The target is the bacteriophage CI repressor N-terminal domain-containing protein from Micrococcales.

Target sequence: MTYLEQLRSNIGAEIGRRGLTYQAAAEALGISKGTFSAKLHGRVQRSSRASFRLDELMRLARWLGVPFSTLVAGFDEAELLEDELVSAS

Starting binder sequence: SDLDVAEFARLLRSAGQSMAFLILLIIKEEVEEEAEEEEEEDKEDYRRMIKILEAMIEELRELEKNNRPVSSRFRDRVVSAYRYFVNQ

Modelled complex:
Amino acid sequence: MTYLEQLRSNIGAEIGRRGLTYQAAAEALGISKGTFSAKLHGRVQRSSRASFRLDELMRLARWLGVPFSTLVAGFDEAELLEDELVSAS
Amino acid sequence: SDLDVAEFARLLRSAGQSMAFLILLIIKEEVEEEAEEEEEEDKEDYRRMIKILEAMIEELRELEKNNRPVSSRFRDRVVSAYRYFVNQ
Repeated sequence: MTYLEQLRSNIGAEIGRRGLTYQAAAEALGISKGTFSAKLHGRVQRSSRASFRLDELMRLARWLGVPFSTLVAGFDEAELLEDELVSAS
Repeated sequence: SDLDVAEFARLLRSAGQSMAFLILLIIKEEVEEEAEEEEEEDKEDYRRMIKILEAMIEELRELEKNNRPVSSRFRDRVVSAYRYFVNQ
């Protein structure tokens, strides 16, 4: 599982744990529900950004009432090193 | 925005090594996606930023391998890079 897949999974889990909606999350970020869903599922669209921006992640953490570290939990330093080796040209 | 940069600076000052790695990877992905949406003549600034971020990621990898802490100077360099990117 890539770092980005883990991040998306964590966001979905925190939203679900709190009984919140993707609509409410999208409103908290100031983006459409469609855009939020695309980012959350990593869907490739012709002209859409597929990843959450850092400012969006910080706003999600504030809106959820969790530290930023909760959104990024579960990554492994060894796995990050592995991912960097795979992505190195 | 300038407010987001100030919040980011506070986050990065308290971040451990693993968090700093993650933050740099998030920023790099953001820059890469933005670059794909730009006209060819504007892509060069993004390519320069990507190279800077890659160098910072490699520096963190070396610190981790040597069990060295992330310095405040390094953290300031990351904040400066992010500020430059968001002001593009």

All structures and binding changes described here are computed predictions, not measurements.

In round 1, the binder bearing E30R+E34A is predicted to hold the target far less well than the reference, here the starting design. Both glutamates lie on binder helix 2, facing an arginine-rich target loop. Glu30 forms a salt bridge with target Arg53 and a hydrogen bond to the Leu54 backbone, while Glu34 pairs with target Arg49. The variant has no reliable pose. Removing both acids and placing a positive charge near these arginines plausibly spoils the charge match.

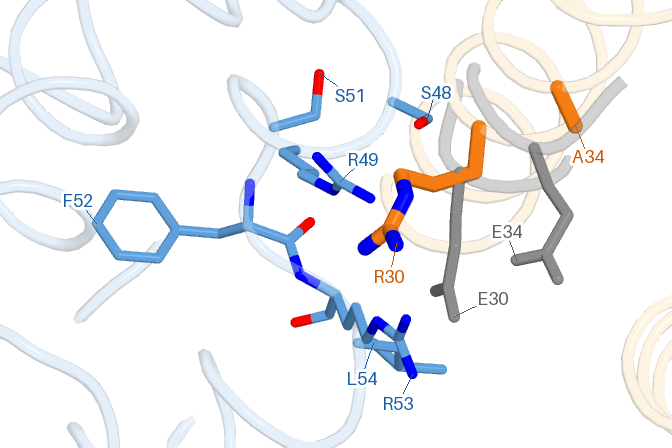
E30R+E34A is shown near target Arg49, Arg53 and Leu54, with old side chains in gray, new ones in orange and target residues in blue. The close-ups each come from a single predicted structure, whose polar contacts are dashed; some don't hold up in repeat predictions, and the text doesn't count them.

Round 2 modifies the binder through E30Q+E34H, and its predicted affinity falls steeply. Again no dependable pose emerges. Glutamine keeps the size of glutamate and can still form hydrogen bonds, but neither it nor histidine offers a negative charge to the target's arginines. Polarity alone thus seems insufficient for this pair, although the two swaps cannot be judged separately.

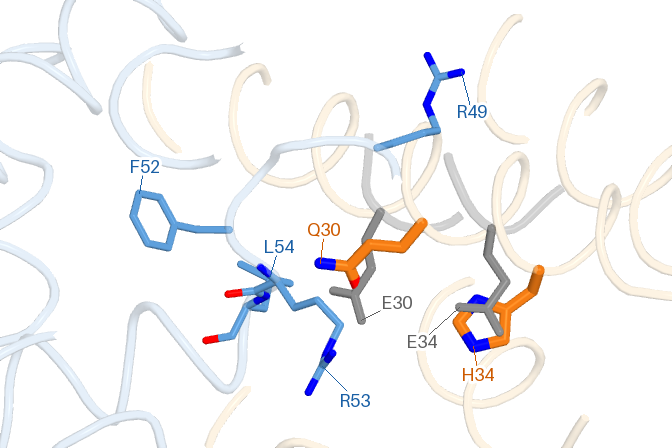
E30Q+E34H is shown with target Arg49, Phe52, Arg53 and Leu54.

Round 3 flags E33Y+I57V for a predicted loss of affinity. In the reference, binder Glu33 lies against target Arg49 and Ser51 and hydrogen-bonds to the Ser51 side chain and the backbone of Ala50 and Ser51. Binder Ile57, on helix 3, has no lasting target contact. The variant cannot be placed with confidence. A tyrosine ring may fit poorly where a carboxylate gathers the loop's hydrogen bonds, but an effect of Val57 on the binder's own fold is not excluded.

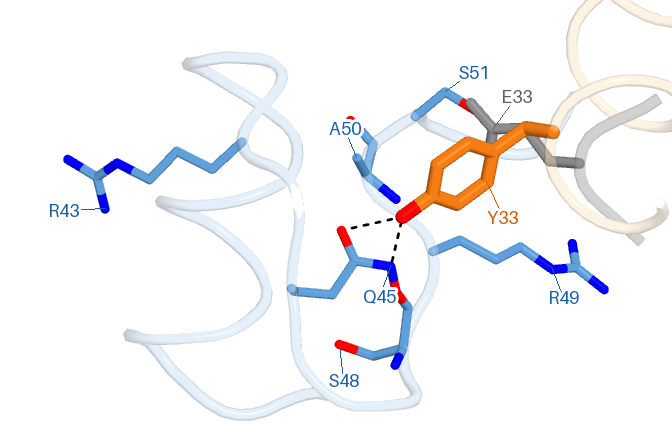
E33Y is shown with target Ser48, Arg49, Ala50 and Ser51.

Round 4 evaluates E32R, and the predicted verdict is a gain. Position 32 of binder helix 2 makes no steady contact with the target as either glutamate or arginine, so the contacts do not explain the result. One possibility is that arginine eases repulsion within this very acidic stretch of helix. The variant becomes the reference.

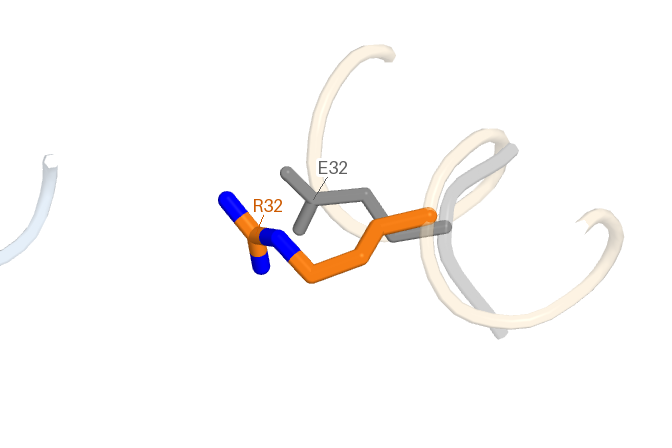
E32R is shown, with no target residue near enough to be drawn.

Round 5 presents the binder carrying E30T, which underperforms the reference in predicted binding. Thr30 still rests on target Arg53 but lacks the hydrogen bond that Glu30 makes to the Leu54 backbone. Binder Glu34 gains a salt bridge with Arg53, and binder Asp4 and position 30 no longer bring like charges close to target Asp55, yet these changes do not compensate. The backbone hydrogen bond appears to be worth more than the relief from repulsion.

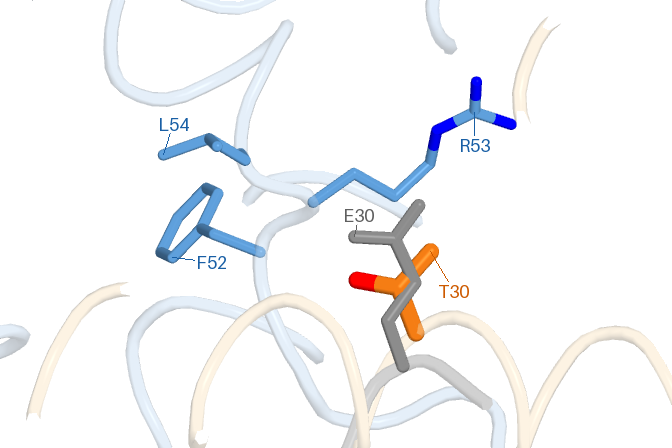
E30T is shown with target Phe52, Arg53 and Leu54.

In round 6, the binder bearing S18V+L22V is expected to bind more tightly than the reference. Both positions lie early in binder helix 2. Val18 gives up the serine's hydrogen bonds to target Glu77 but still touches that residue. Val22 keeps target Val72 and Phe75 while losing the leucine's reach to Tyr3 and Leu80. Binder Leu11 and Met19 also lose contact with target Met58 and Val72, respectively. These losses offer no evident explanation for the gain, and neither swap can be credited alone. Both are carried forward.

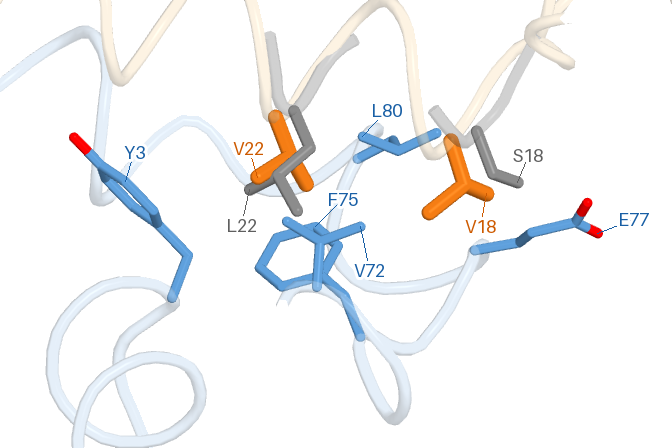
S18V+L22V is shown with target Tyr3, Val72, Phe75, Glu77 and Leu80.

Round 7 alters the binder through E34Y, and its computed affinity drops sharply. Tyr34 lies against target Arg49 and Arg53, and binder Met19 regains target Val72, but the salt bridge from Glu34 to Arg49 is gone. Aromatic rings can pair well with arginine, yet here that seems a poor substitute for a negative charge. This single swap supports the charge-based reading of rounds 1 and 2.

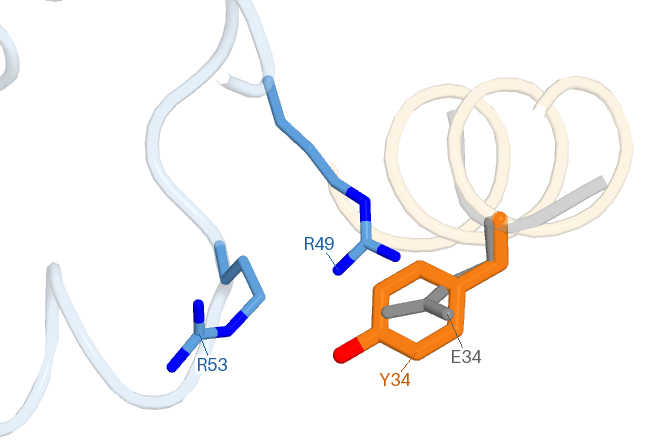
E34Y is shown with target Arg49 and Arg53.

Round 8 flags I26M for a large predicted loss of affinity. Binder Ile26, in the middle of helix 2, sits on the target's helical Leu54 and Leu57. Met26 keeps both and extends to target Leu7, and binder Asp4 gains a salt bridge with target Arg59. However, binder Glu7 comes away from target Met58, and Ile23 from target Phe68. The longer, more flexible side chain may disturb the seating of a surface that compact isoleucine already fits.

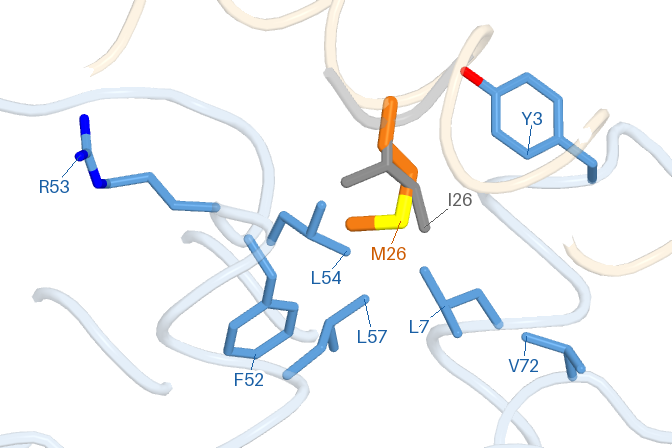
I26M is shown with target Tyr3, Leu7, Leu54, Leu57 and Val72.

Round 9 evaluates I23R, and the predicted verdict is a large loss. In the reference, Ile23 of binder helix 2 touches target Phe68, part of a nonpolar patch. With arginine there, no trustworthy pose is obtained. The likely cost is that of forcing a long, charged side chain into greasy surroundings, which could upset the interface or the binder's own packing.

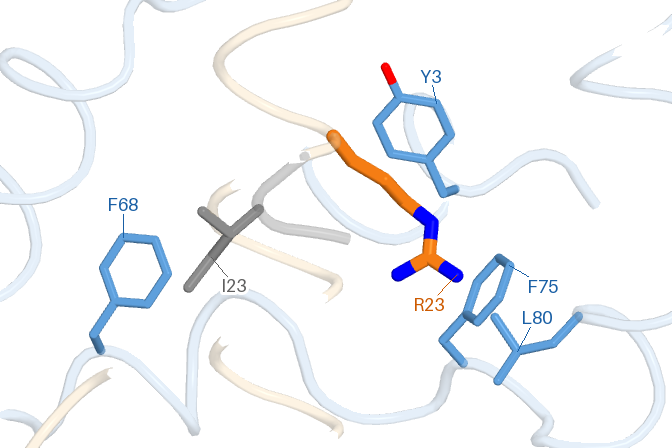
I23R is shown laid onto the earlier design's pose, with target Tyr3, Phe68, Phe75 and Leu80.

Round 10 presents the binder carrying F8L+E29N, which outperforms the reference in modelled binding. On binder helix 1, Leu8 retains target Leu54 but loses the phenylalanine's contact with Met58. On helix 2, Glu29 only grazes target Tyr3 and Ser51, whereas the shorter Asn29 hydrogen-bonds to Ser51. Binder Met19 and Val22 pick up target Val72 and Leu80, respectively, while Val18 and Ile23 let go of target Glu77 and Phe68. The hydrogen bond and the adjusted packing may both contribute, as neither swap is tested alone. The variant becomes the reference.

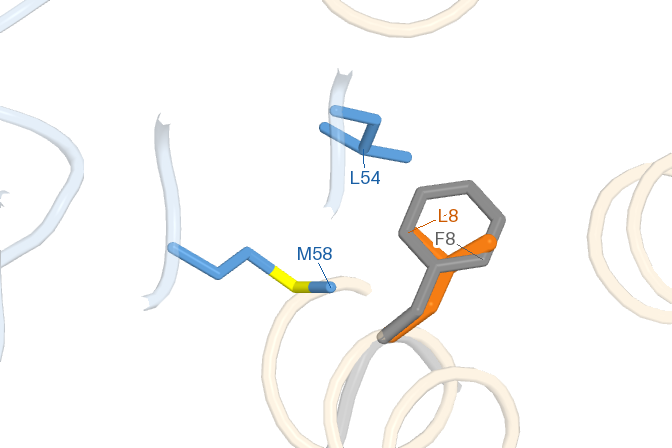
F8L is shown with target Leu54 and Met58.

In round 11, the binder bearing E37A+R61K is predicted to bind about as well as the reference. Ala37 only brushes target Arg49, abandoning the glutamate's packing and hydrogen bonds at target Ser48. On binder helix 3, Lys61 keeps the arginine's contact with target Leu81 and adds a salt bridge to Glu84. Either these contacts matter little or their effects cancel. The reference is unchanged.

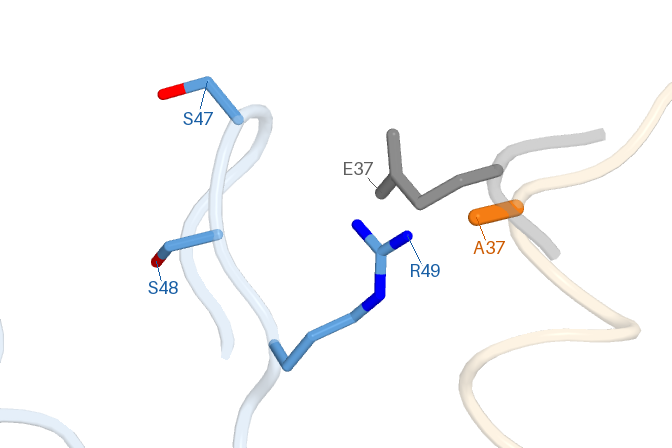
E37A is shown with target Ser47, Ser48 and Arg49.

Round 12 changes the binder through K65R, and its predicted affinity holds steady. This helix 3 position has no persistent target contact before or after, and the swap preserves its charge. Binder Lys28 loses its salt bridge with target Glu84 at no evident cost, suggesting that this pair is dispensable. The swap is not kept.

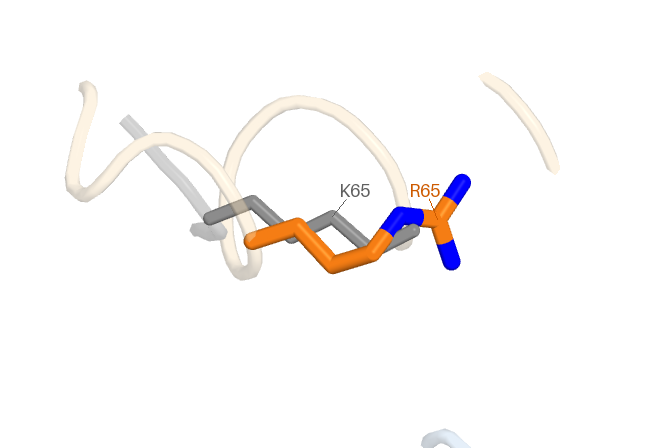
K65R is shown, with no target residue close enough to be drawn.

Round 13 flags R61K+K65R as making little difference to predicted affinity. Binder Lys61 again touches target Leu81 and pairs with Glu84, Arg65 stays clear of the target, and binder Val18 regains target Glu77. Since K65R alone is neutral, the added salt bridge seems to bring little, which in turn suggests that losing Glu37 in round 11 costs little. Neither swap is retained.

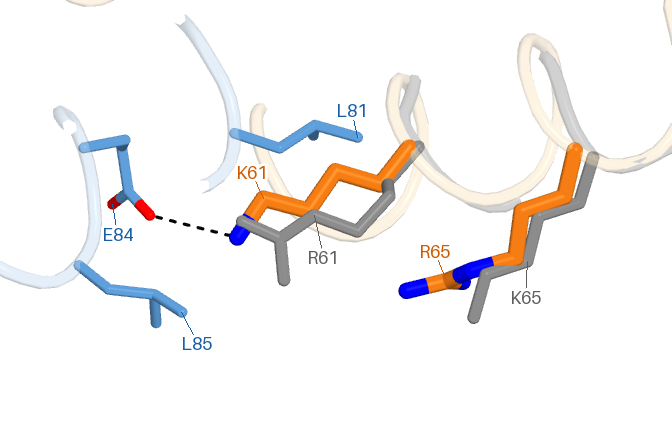
R61K+K65R is shown with target Leu81, Glu84 and Leu85.

Round 14 evaluates E30D+E37Y, and the predicted verdict is neutral. Unlike threonine in round 5, binder Asp30 preserves both the contact with target Arg53 and the hydrogen bond to the Leu54 backbone, and it no longer sits close to target Asp55. Binder Tyr37 keeps a hydrogen bond to the target Ser48 backbone and rests on Arg49, while binder Asp4 gains a salt bridge with target Arg59. Position 30 thus appears to accept either acid, and position 37 quite varied side chains. The reference stands.

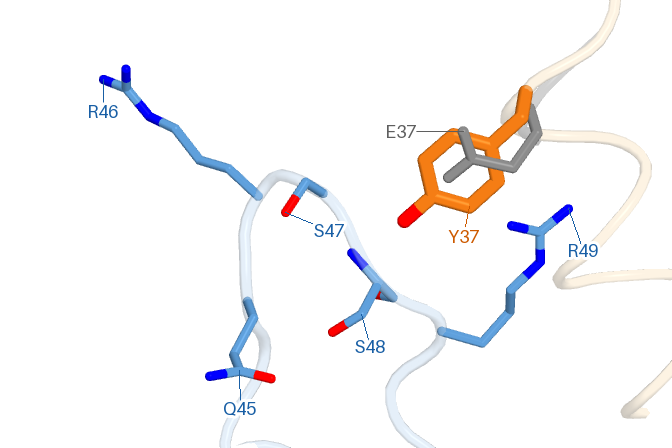
E37Y is shown with target Ser47, Ser48 and Arg49.

Round 15 presents the binder carrying N29V+E33W, which falls far short of the reference in predicted binding. Binder Asn29 and Glu33 both hydrogen-bond to target Ser51, and Glu33 also engages Ser48 and the loop backbone. The variant yields no credible pose. Valine has no polar side-chain group and tryptophan is bulky and uncharged, so the pair probably dismantles this network. The result echoes round 3, though position 33 is changed alongside another in both cases.

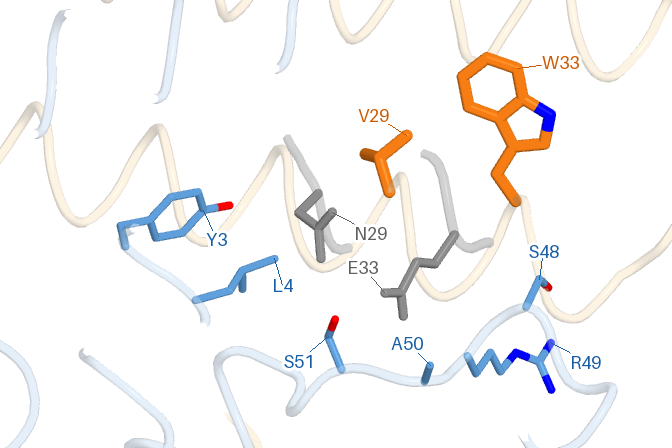
N29V+E33W is shown laid onto the earlier design's pose, with target Tyr3, Ser48, Arg49, Ala50 and Ser51.

In round 16, the binder bearing D2E is expected to bind much as the reference does. The position lies at the start of binder helix 1, and neither acid makes sustained contact with the target. A slightly longer side chain of the same charge presumably goes unnoticed, and the swap is not adopted.

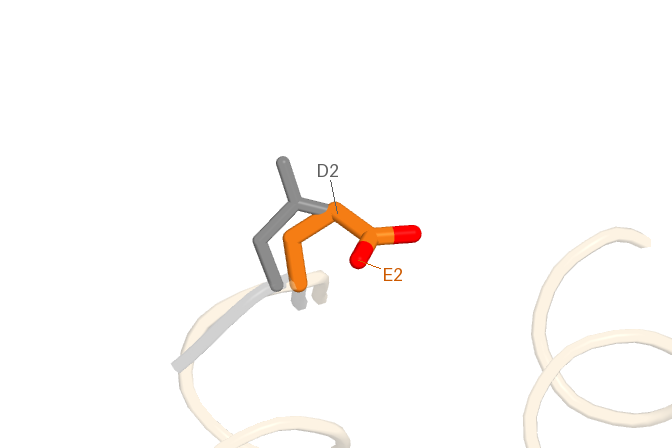
D2E is shown, with no target residue within drawing range.

Round 17 modifies the binder through L11F+E34Y, and its predicted affinity falls. On binder helix 1, Phe11 adds target Met58 to the leucine's contact with Phe68. Tyr34 again trades the salt bridge with target Arg49 for packing against Arg49 and Arg53, while binder Glu37 takes up a bridge to Arg49. Round 7 makes E34Y the likelier cause. The loss is smaller here, but the reference has changed since then, so L11F cannot be credited with softening it.

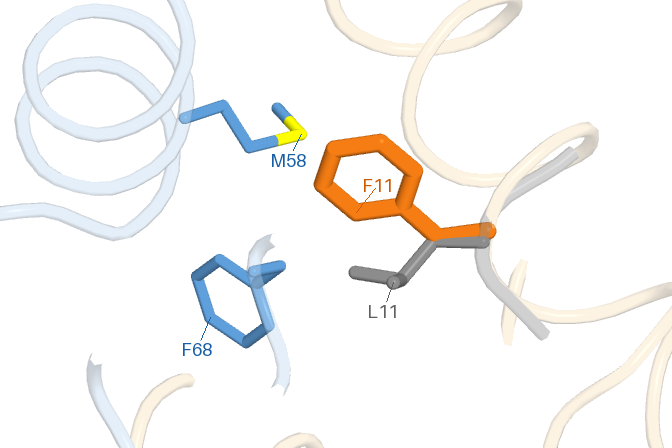
L11F is shown with target Met58 and Phe68.

The best design overall is the reference established in round 10. It carries F8L+S18V+L22V+E29N+E32R and is predicted to bind far better than the starting design, with a confidently modelled interface.

Final binder sequence: SDLDVAELARLLRSAGQVMAFVILLIIKNEVREEAEEEEEEDKEDYRRMIKILEAMIEELRELEKNNRPVSSRFRDRVVSAYRYFVNQ

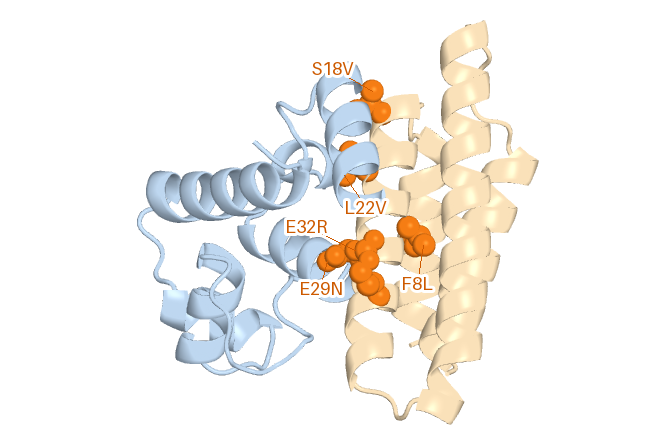
The final complex is shown with the target in pale blue, the binder in pale orange and the side chains that differ from the start as orange spheres.

The predictions favor a binder whose helix 2 is nonpolar where it meets the target's helices and acidic where it meets the Ser48 to Arg53 loop. In the nonpolar part, binder Leu8, Ile26, Ile27 and Tyr82 surround target Leu54, Leu11 and Met19 cover target Phe68, and Phe21 and Val22 together cover target Val72, Phe75, Leu80 and Leu81. Compact aliphatic side chains suit positions 8, 22 and 26, and position 23 is best kept nonpolar. Along the loop, the favored arrangement is asparagine at 29 for target Ser51, an acid at 30 for the Leu54 backbone, glutamate at 33 for Ser51 and the loop backbone, and glutamate at 34 for Arg49. Val18 and Arg32 also belong to the favored design, for reasons the contacts leave open, while binder positions 2, 37, 61 and 65 tolerate the swaps tried.

The predictions disfavor methionine at 26, arginine at 23, removal of the acid at 30 or 34 and, on evidence from paired swaps only, an aromatic ring at 33. Added packing or an extra peripheral salt bridge does not by itself raise predicted affinity for this target.